# Designing a nanobody against the copper-sensing repressor CsoR

The target is the copper-sensing transcriptional repressor CsoR, from the Terrabacteria group.

Target sequence: MKDTIMTTDTATNDTGGDTETHQHGYISDKARYRSRMKRIEGQARGIAKMIDDEKYCIDILTQVSALTRALQGVATGLLDDHLKHCVLDAAKQGDEDAAIAKIQEASDAINRLVRS

Starting nanobody, numbered sequentially along the chain: EVQLVESGGGLVEAGGSLRLSCVASGLDFSILLMAWFRQVPGQEREFVSHIIWSDGDTYYADSVKGRFTISRDNAKNAMYLQMNELKPDDTAVYYCAALVRYTAPDGKTKYGLFWGQGTQVTVSS

This is the structural model for those sequences.
């Protein structure tokens, strides 16, 4: 079950090509996020197989919890990247009220994500 | 929750060099980026430089490019600014800023932009 993901395309070990420009920083890790999502797809497939094999329910729930944390990590990373660009741009312009508003927006979004 | 402590400011003659330091401390936080800003009394705060914590990418204002170098030490949660070829126009209070993700006392994950108290740099002609 774990082996299926390893045969999927891993060609993006090198992320240096598109990360040189200042404007592209927030998506510089696109290949890394794609790779993490491929791993998550395998985890979901593994849970489906555990259900088919009628594994102990606590063991299944443990894997569901692990999958949930993995997804939350991707979401947090994307939010971190977004915040770095938005807040920094506002702070560079001396627009601290806009920076604080973006910080609050991001905090609200992450609190919803973590608690749902 | 996160405290920033700057050091390294002082008086220097034009053409000289100074190295500023900023150390971030606190509980259960992750640095996303750190930056240097400067301010002359009566003027708006000016961006100087920043560094992205995860990959070390650096960015500079045009007025300091080629003269200033920002760097970081992940293990110490420290950021540095090497200032070379200083000019009287570089005279200002320099502020360290950090964008962090942290856990608040109520257990919630939050973001914050924290500032140091500032360190004076004076460049005499």
């Amino acid at each position: 079950m774990k082996d299926t993901i390893m045969t999927t395309d891993t060609a993006t070990n090198d992320t240096g090509g598109d990360t040189e420009t200042h404007q592209h920083g927030y998506i510089s890790d696109k290949a890394r996020y794609r790779s993490r999502m491929k791993r998550i797809e395998g985890q979901a497939r593994g849970i489906a197989k555990m259900i088919d094999d009628e594994k102990y329910c606590i063991d299944i729930l443990t894997q569901v919890s692990a999958l949930t944390r993995a997804l939350q990590g991707v979401a947090t990373g994307l939010l971190d990247d977004h915040l770095k660009h938005c807040v920094l741009d506002a702070a560079k312009q001396g627009d601290e009220d806009a920076a604080i508003a973006k910080i609050q927006e991001a905090s609200d979004a992450i609190n919803r994500l973590v608690r749902s | 929750e996160v405290q920033l402590v700057e050091s390294g400011g002082g008086l220097v003659e034009a053409g000289g060099s100074l190295r500023l330091s900023c150390v971030a401390s606190g509980l259960d936080f992750s640095i996303l980026l750190m930056a240097w800003f400067r301010q002359v009394p009566g003027q708006e705060r000016e961006f100087v430089s920043h560094i992205i914590w995860s990959d070390g990418d650096t960015y500079y204002a045009d007025s300091v490019k080629g003269r200033f170098t920002i760097s970081r030490d992940n293990a110490k949660n420290a950021m540095y600014l090497q200032m070379n070829e200083l000019k009287p126009d570089d005279t200002a209070v320099y502020y360290c800023a950090a964008l962090v993700r942290y856990t608040a006392p109520d257990g919630k994950t939050k973001y914050g932009l924290f500032w140091g108290q500032g360190t004076q740099v004076t460049v005499s002609s």

All structures and outcomes here are computed predictions, plausible but untested by experiment.

## CDR2 and CDR3 against the target helices

The first design carries the binder mutations S54D and K110Y and is predicted to strengthen binding. In CDR2, Ser54 only grazes target Lys84, whereas the negatively charged Asp54 forms a salt bridge with it. In CDR3, Lys110 brushes target Ser107, and Tyr110 lightly touches both Ser107 and Asn111. The binder also shifts, bringing its Leu99 onto target Ile103 and its Tyr111 onto target Leu79. The charge pair is a plausible cause, though neither mutation is tested alone. This design becomes the parent sequence, on which further mutations are made.

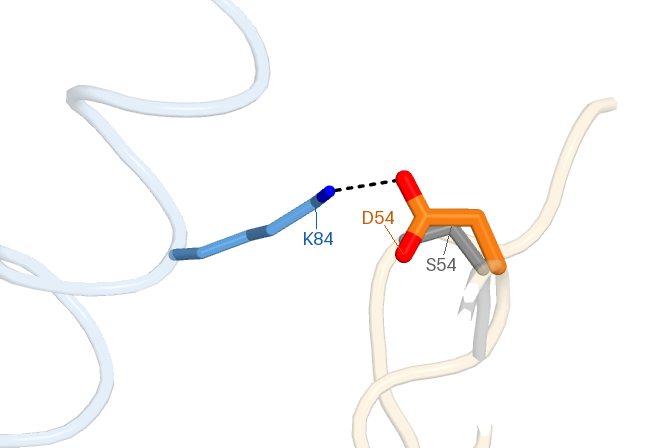
S54D beside target Lys84, with the old side chain in gray, the new one in orange and the target residue in blue. In every panel, a dashed line is a polar contact in that particular model; the discussion ignores those that don't recur across predictions.

Combining D54Y with Y111H is strongly disfavored by the calculation. In the parent, binder Asp54 pairs with target Lys84, while Tyr111 packs against target Leu79, Asp80, Leu83, Ala106 and Ile110. That tyrosine also makes a hydrogen bond to target Asp80 and a backbone one to Ser107. The variant cannot be placed reliably, so its contacts are unknown. Removing the charge and shrinking the ring may both matter. The parent is kept.

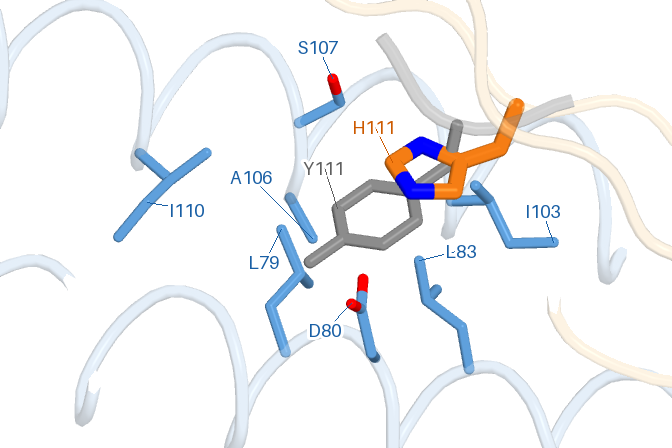
Y111H among target Leu79, Asp80, Leu83, Ile103, Ala106, Ser107 and Ile110.

With I52F, Y110N and L113F, predicted binding is about the same. Binder Ile52 rests on target Lys84, and Phe52 reaches His85 and Leu88 as well. Binder Leu113 skims target Val87 and Ile103, whereas Phe113 packs against Val87 and Ala91. Binder position 110 stays peripheral. The extra contact brings no net gain, and none of these mutations is retained.

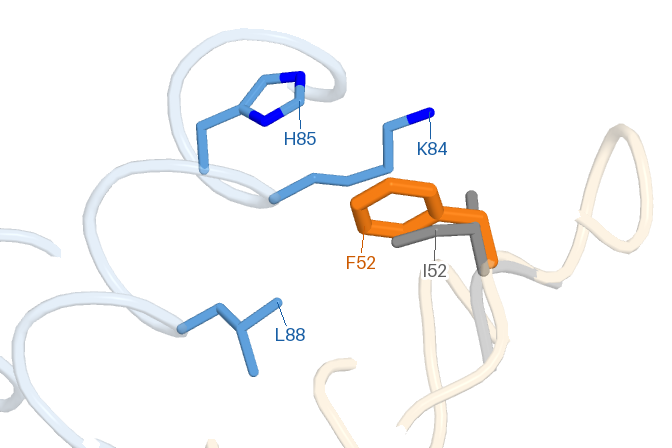
I52F with target Lys84, His85 and Leu88.

The pair W53S and G112R is predicted to weaken binding greatly. Binder position 53 has no stable target contact with either side chain. Binder Gly112 lies at the edge of target Ile103, while Arg112 grazes Ile100. The nanobody moves, gaining some hydrogen bonds but losing packing that includes its Leu99 on target Ile103 and its Thr109 on target Ile110. Glycine may permit a loop shape that arginine cannot adopt, or Trp53 may support CDR2 internally. Both mutations are dropped.

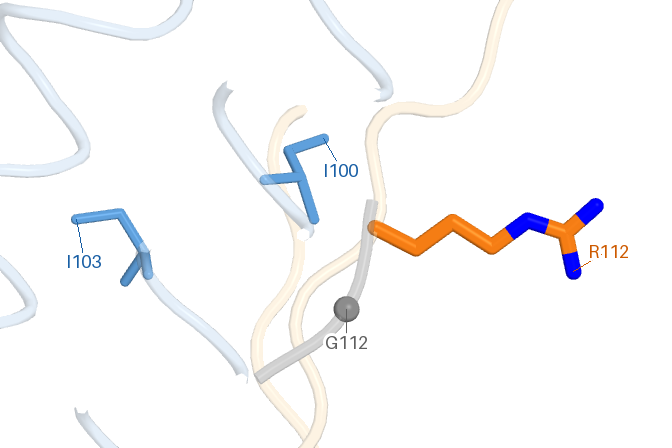
G112R with target Ile100 and Ile103.

Next come D54V and L99I, which the calculation disfavors. Binder Val54 cannot make the salt bridge to target Lys84. Binder Leu99 spans target Leu83, Val87 and Ile103, but Ile99 keeps only Val87, although other CDR3 residues pick up Ile103. Isoleucine branches closer to the backbone and may fit this patch less well. The parent stands.

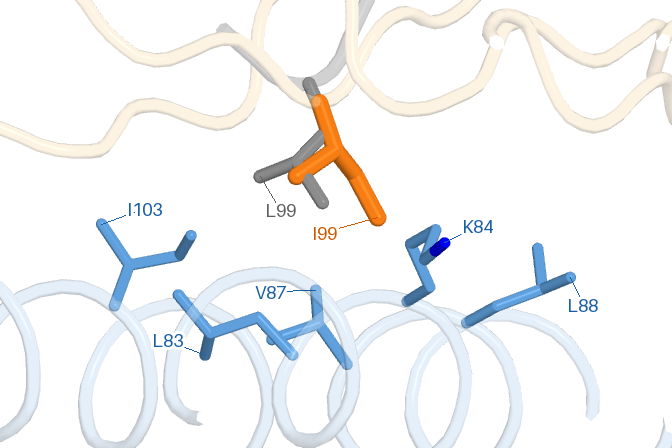
L99I with target Leu83, Lys84, Val87, Leu88 and Ile103.

## Target Lys84, Leu88 and the interface rim

A design with L33A, H50F and I52D is favored by the calculation. Binder Asp52 keeps the packing that Ile52 makes on target Lys84 and adds a salt bridge. Binder Phe50, like His50, meets target Leu88, but offers it a less polar ring. In CDR1, Ala33 retains target Lys84 and gives up Leu88, which binder Tyr59 now contacts. Better matching of charged and nonpolar surfaces probably helps, though the contributions cannot be separated. All three mutations enter the parent sequence.

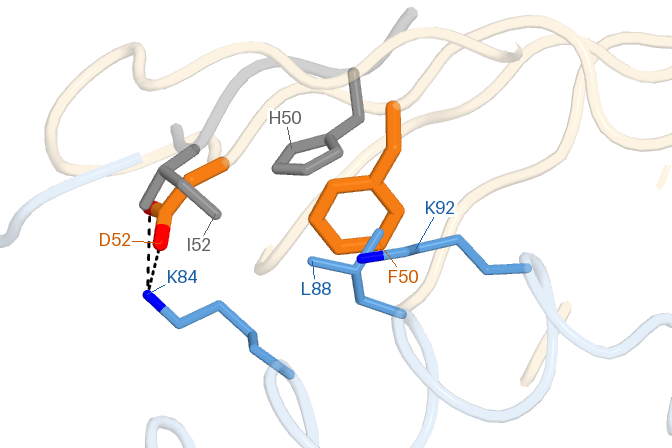
H50F and I52D with target Lys84, Leu88 and Lys92.

Introducing Y59F, D106S and K108R leaves predicted binding essentially unchanged. Binder Phe59 sits on target Leu88 as tyrosine does, suggesting that the hydroxyl matters little. Binder position 106 makes no lasting contact in either form, and Arg108 touches target Asn111 more lightly than Lys108 does. The parent stays as it is.

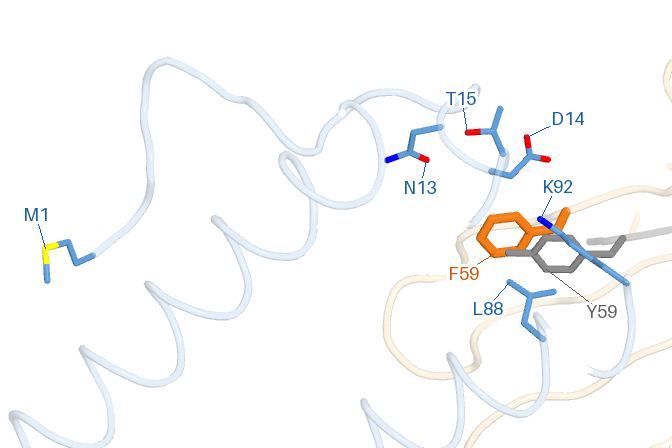
Y59F with target residues including Leu88 and Lys92.

For S30V with Y102V, the calculation shows no clear preference. Neither position, in CDR1 and CDR3 respectively, holds a steady contact with the target before or after, which fits the neutral result. These mutations are not carried forward.

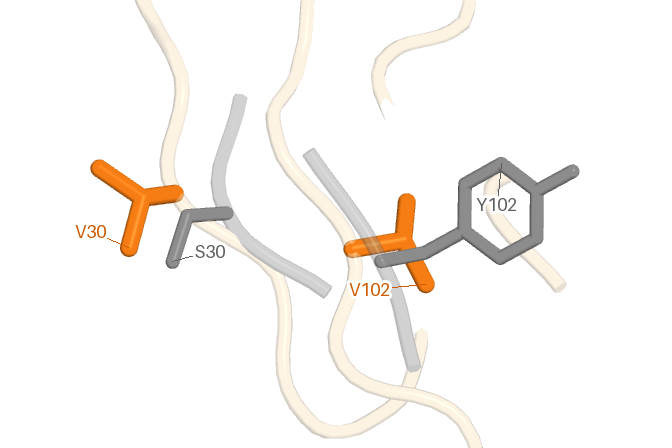
S30V and Y102V, with no target residue near enough to be drawn.

F50W and Y110L together are predicted to strengthen binding. Where binder Phe50 contacts only target Leu88, the larger Trp50 covers Lys84, Val87 and Leu88, while binder Ala33 loses its contact with Lys84. Binder Leu110, like the tyrosine it replaces, merely brushes target Ser107 and Asn111. The broad indole ring offers a reasonable explanation, but Leu110 may contribute too. Both mutations join the parent sequence.

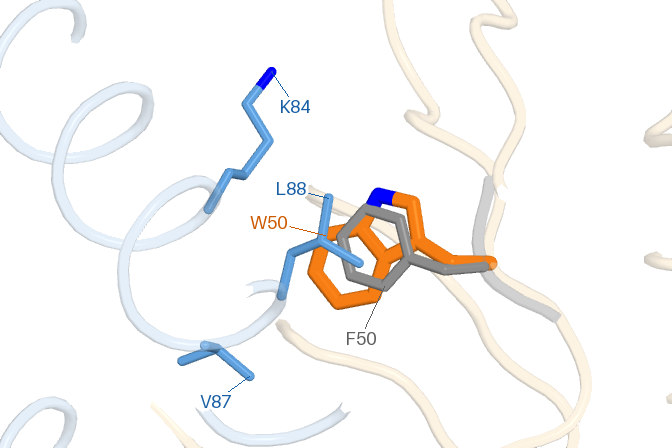
F50W with target Lys84, Val87 and Leu88.

Pairing L32Y with W50F is heavily disfavored by the calculation. In the parent, Leu32 of CDR1 lies against target Asp80 and Lys84, and binder Trp50 covers target Lys84, Val87 and Leu88. No trustworthy arrangement emerges for the variant. Since an earlier parent accommodates Phe50, crowding by Tyr32 is a possibility, but there are no contacts to confirm it. Neither mutation is kept.

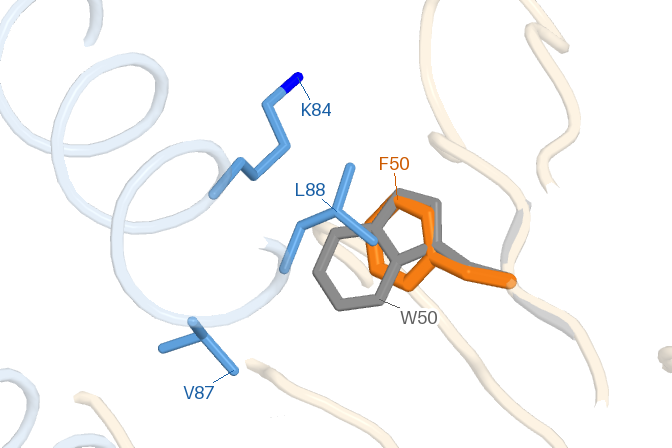
W50F with target Lys84, Val87 and Leu88, the variant superimposed on the earlier design's pose.

The design carrying W50H and L110R is predicted to bind much more weakly. Binder His50 keeps target Leu88 and hydrogen-bonds to Lys92, but lacks the tryptophan's packing on Lys84 and Val87. Binder Arg110 settles against target Ser107. As the nanobody shifts, its Asp54 pairs with target Lys84 but also approaches the like-charged Asp81, and binder Phe47, Tyr59 and Leu99 each lose a nonpolar contact. The new polar contacts apparently do not compensate, and the parent is retained.

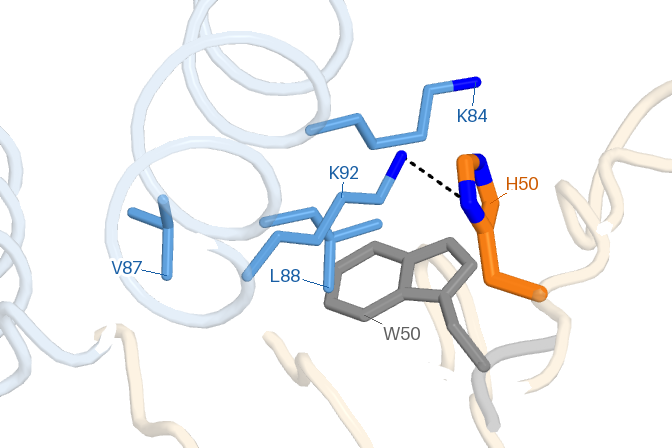
W50H with target Lys84, Val87, Leu88 and Lys92.

When W50H comes with K108R instead, predicted binding again weakens sharply. Binder Arg108 trades the lysine's slight contact with target Asn111 for a salt bridge to target Asp108. Binder His50 holds only target Leu88, however, and the nanobody shifts with the same nonpolar losses. Taken together, the two designs point to loss of Trp50 as the likely problem. The parent is unchanged.

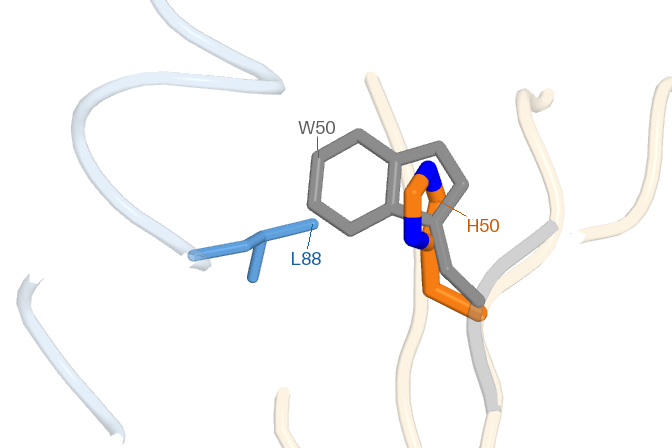
W50H beside target Leu88, with the old binder superimposed on the new pose.

## CDR3 at target Asp80, Leu83 and Ile110

The calculation strongly disfavors D54N with L99H. In this parent, binder Asp54 only grazes target Lys84, as does Asn54. Binder His99 keeps the leucine's contacts with target Leu83, Lys84 and Val87 but loses Ile103. Binder Trp50 also comes off target Lys84, and binder Arg101 off target Ile110. A polar ring probably suits this largely nonpolar patch poorly, though the lost charge at position 54 may count too. Both mutations are discarded.

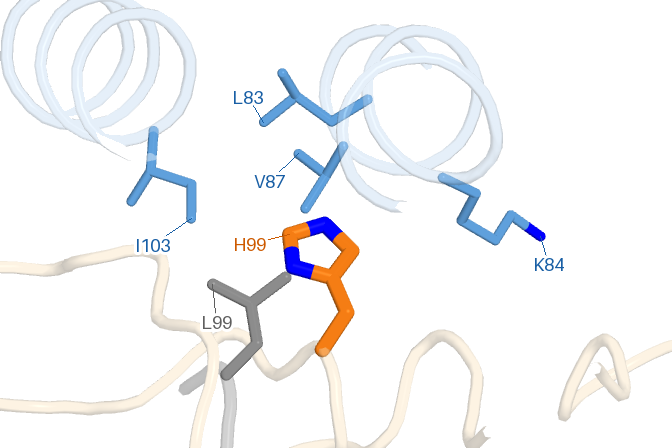
L99H with target Leu83, Lys84, Val87 and Ile103.

D54T, Y111R and L113I bring a large predicted loss of binding. Binder Arg111 forms a salt bridge with target Asp80 and keeps Leu83, but gives up the tyrosine's packing on Leu79, Ala106 and Ile110 and its backbone hydrogen bond to Ser107. Binder Thr54 still skims target Lys84, and Ile113 still rests on target Ile103. The nanobody moves, taking its Arg101 and Thr109 off target Ile110. A charge pair seems a poor substitute for broad aromatic packing, although Y111R is not tested alone. The parent remains in place.

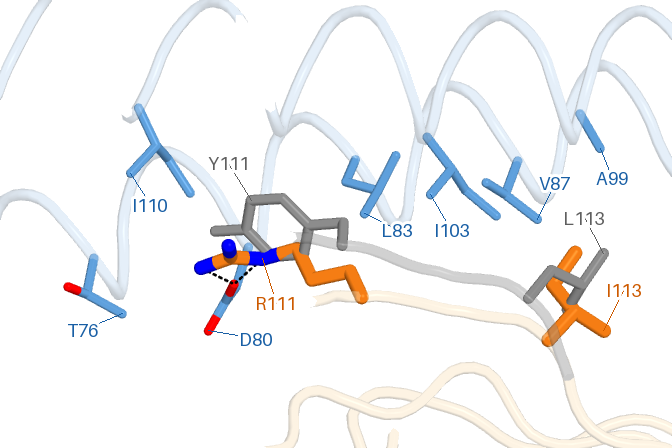
Y111R and L113I with target residues including Asp80, Leu83, Val87, Ile103 and Ile110.

A design combining D54N and R101Q is strongly disfavored by the calculation. Binder Arg101 packs against target Thr76 and Ile110 and forms a salt bridge with Asp80. The shorter, neutral Gln101 scarcely reaches Asp80, and the nanobody shifts. Binder position 54 keeps its faint contact with target Lys84. Losing the arginine's reach and charge could explain the result, but D54N cannot be excluded. Neither mutation is adopted.

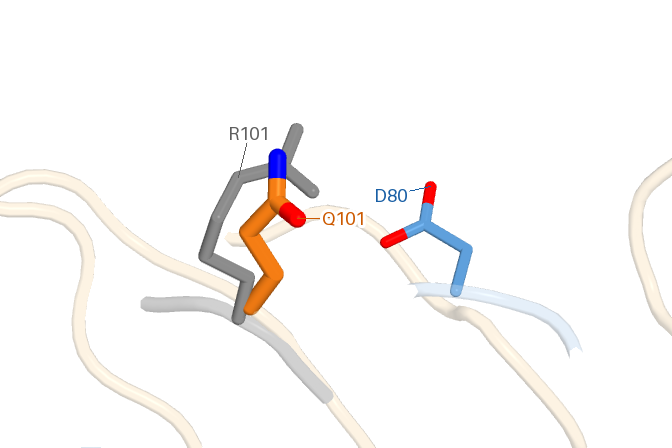
R101Q beside target Asp80, with the old binder superimposed on the new pose.

## The whole interface

The best design carries L33A, H50W, I52D, S54D and K110L, and is predicted to bind far more strongly than the starting nanobody, with a confidently modelled interface.

Final sequence: EVQLVESGGGLVEAGGSLRLSCVASGLDFSILAMAWFRQVPGQEREFVSWIDWDDGDTYYADSVKGRFTISRDNAKNAMYLQMNELKPDDTAVYYCAALVRYTAPDGKTLYGLFWGQGTQVTVSS

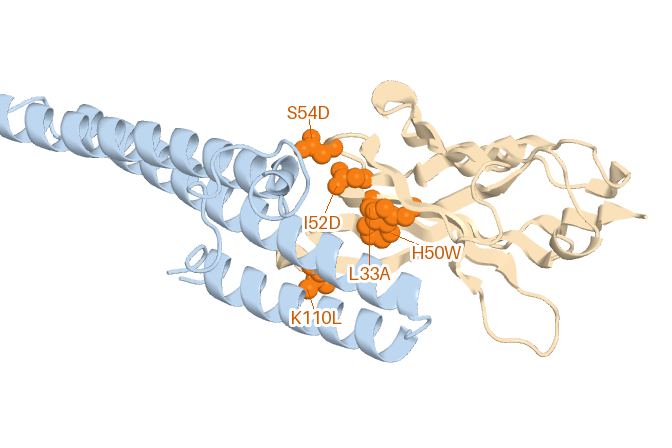
The final complex, with the target in pale blue, the binder in pale orange and side chains that differ from the start as orange spheres.

The predictions favor a binder that covers the nonpolar surface of the CsoR helices and pairs with the neighboring charges. In CDR2, that means a large aromatic, Trp50, over target Val87 and Leu88, and an acid, Asp52, against target Lys84. Binder Phe37, Phe47 and an aromatic at position 59 extend the coverage across target Leu88, Ala91 and Lys92, while binder Leu32 rests on target Asp80 and Lys84.

In CDR3, the predictions favor the aliphatic Leu99 against target Leu83, Val87 and Ile103, the long, positive Arg101 at target Asp80, and Tyr111 for both ring packing and hydrogen bonding. Binder positions 30, 102 and 106 appear tolerant of the substitutions tried.

The calculation disfavors designs that shrink binder Trp50, replace Leu99, Arg101 or Tyr111, or put bulkier residues at positions 32 or 112. Every design that replaces Asp54 is also disfavored, so keeping it is prudent despite its slight final contact. Because mutations always come in combination here, each of these preferences remains an inference.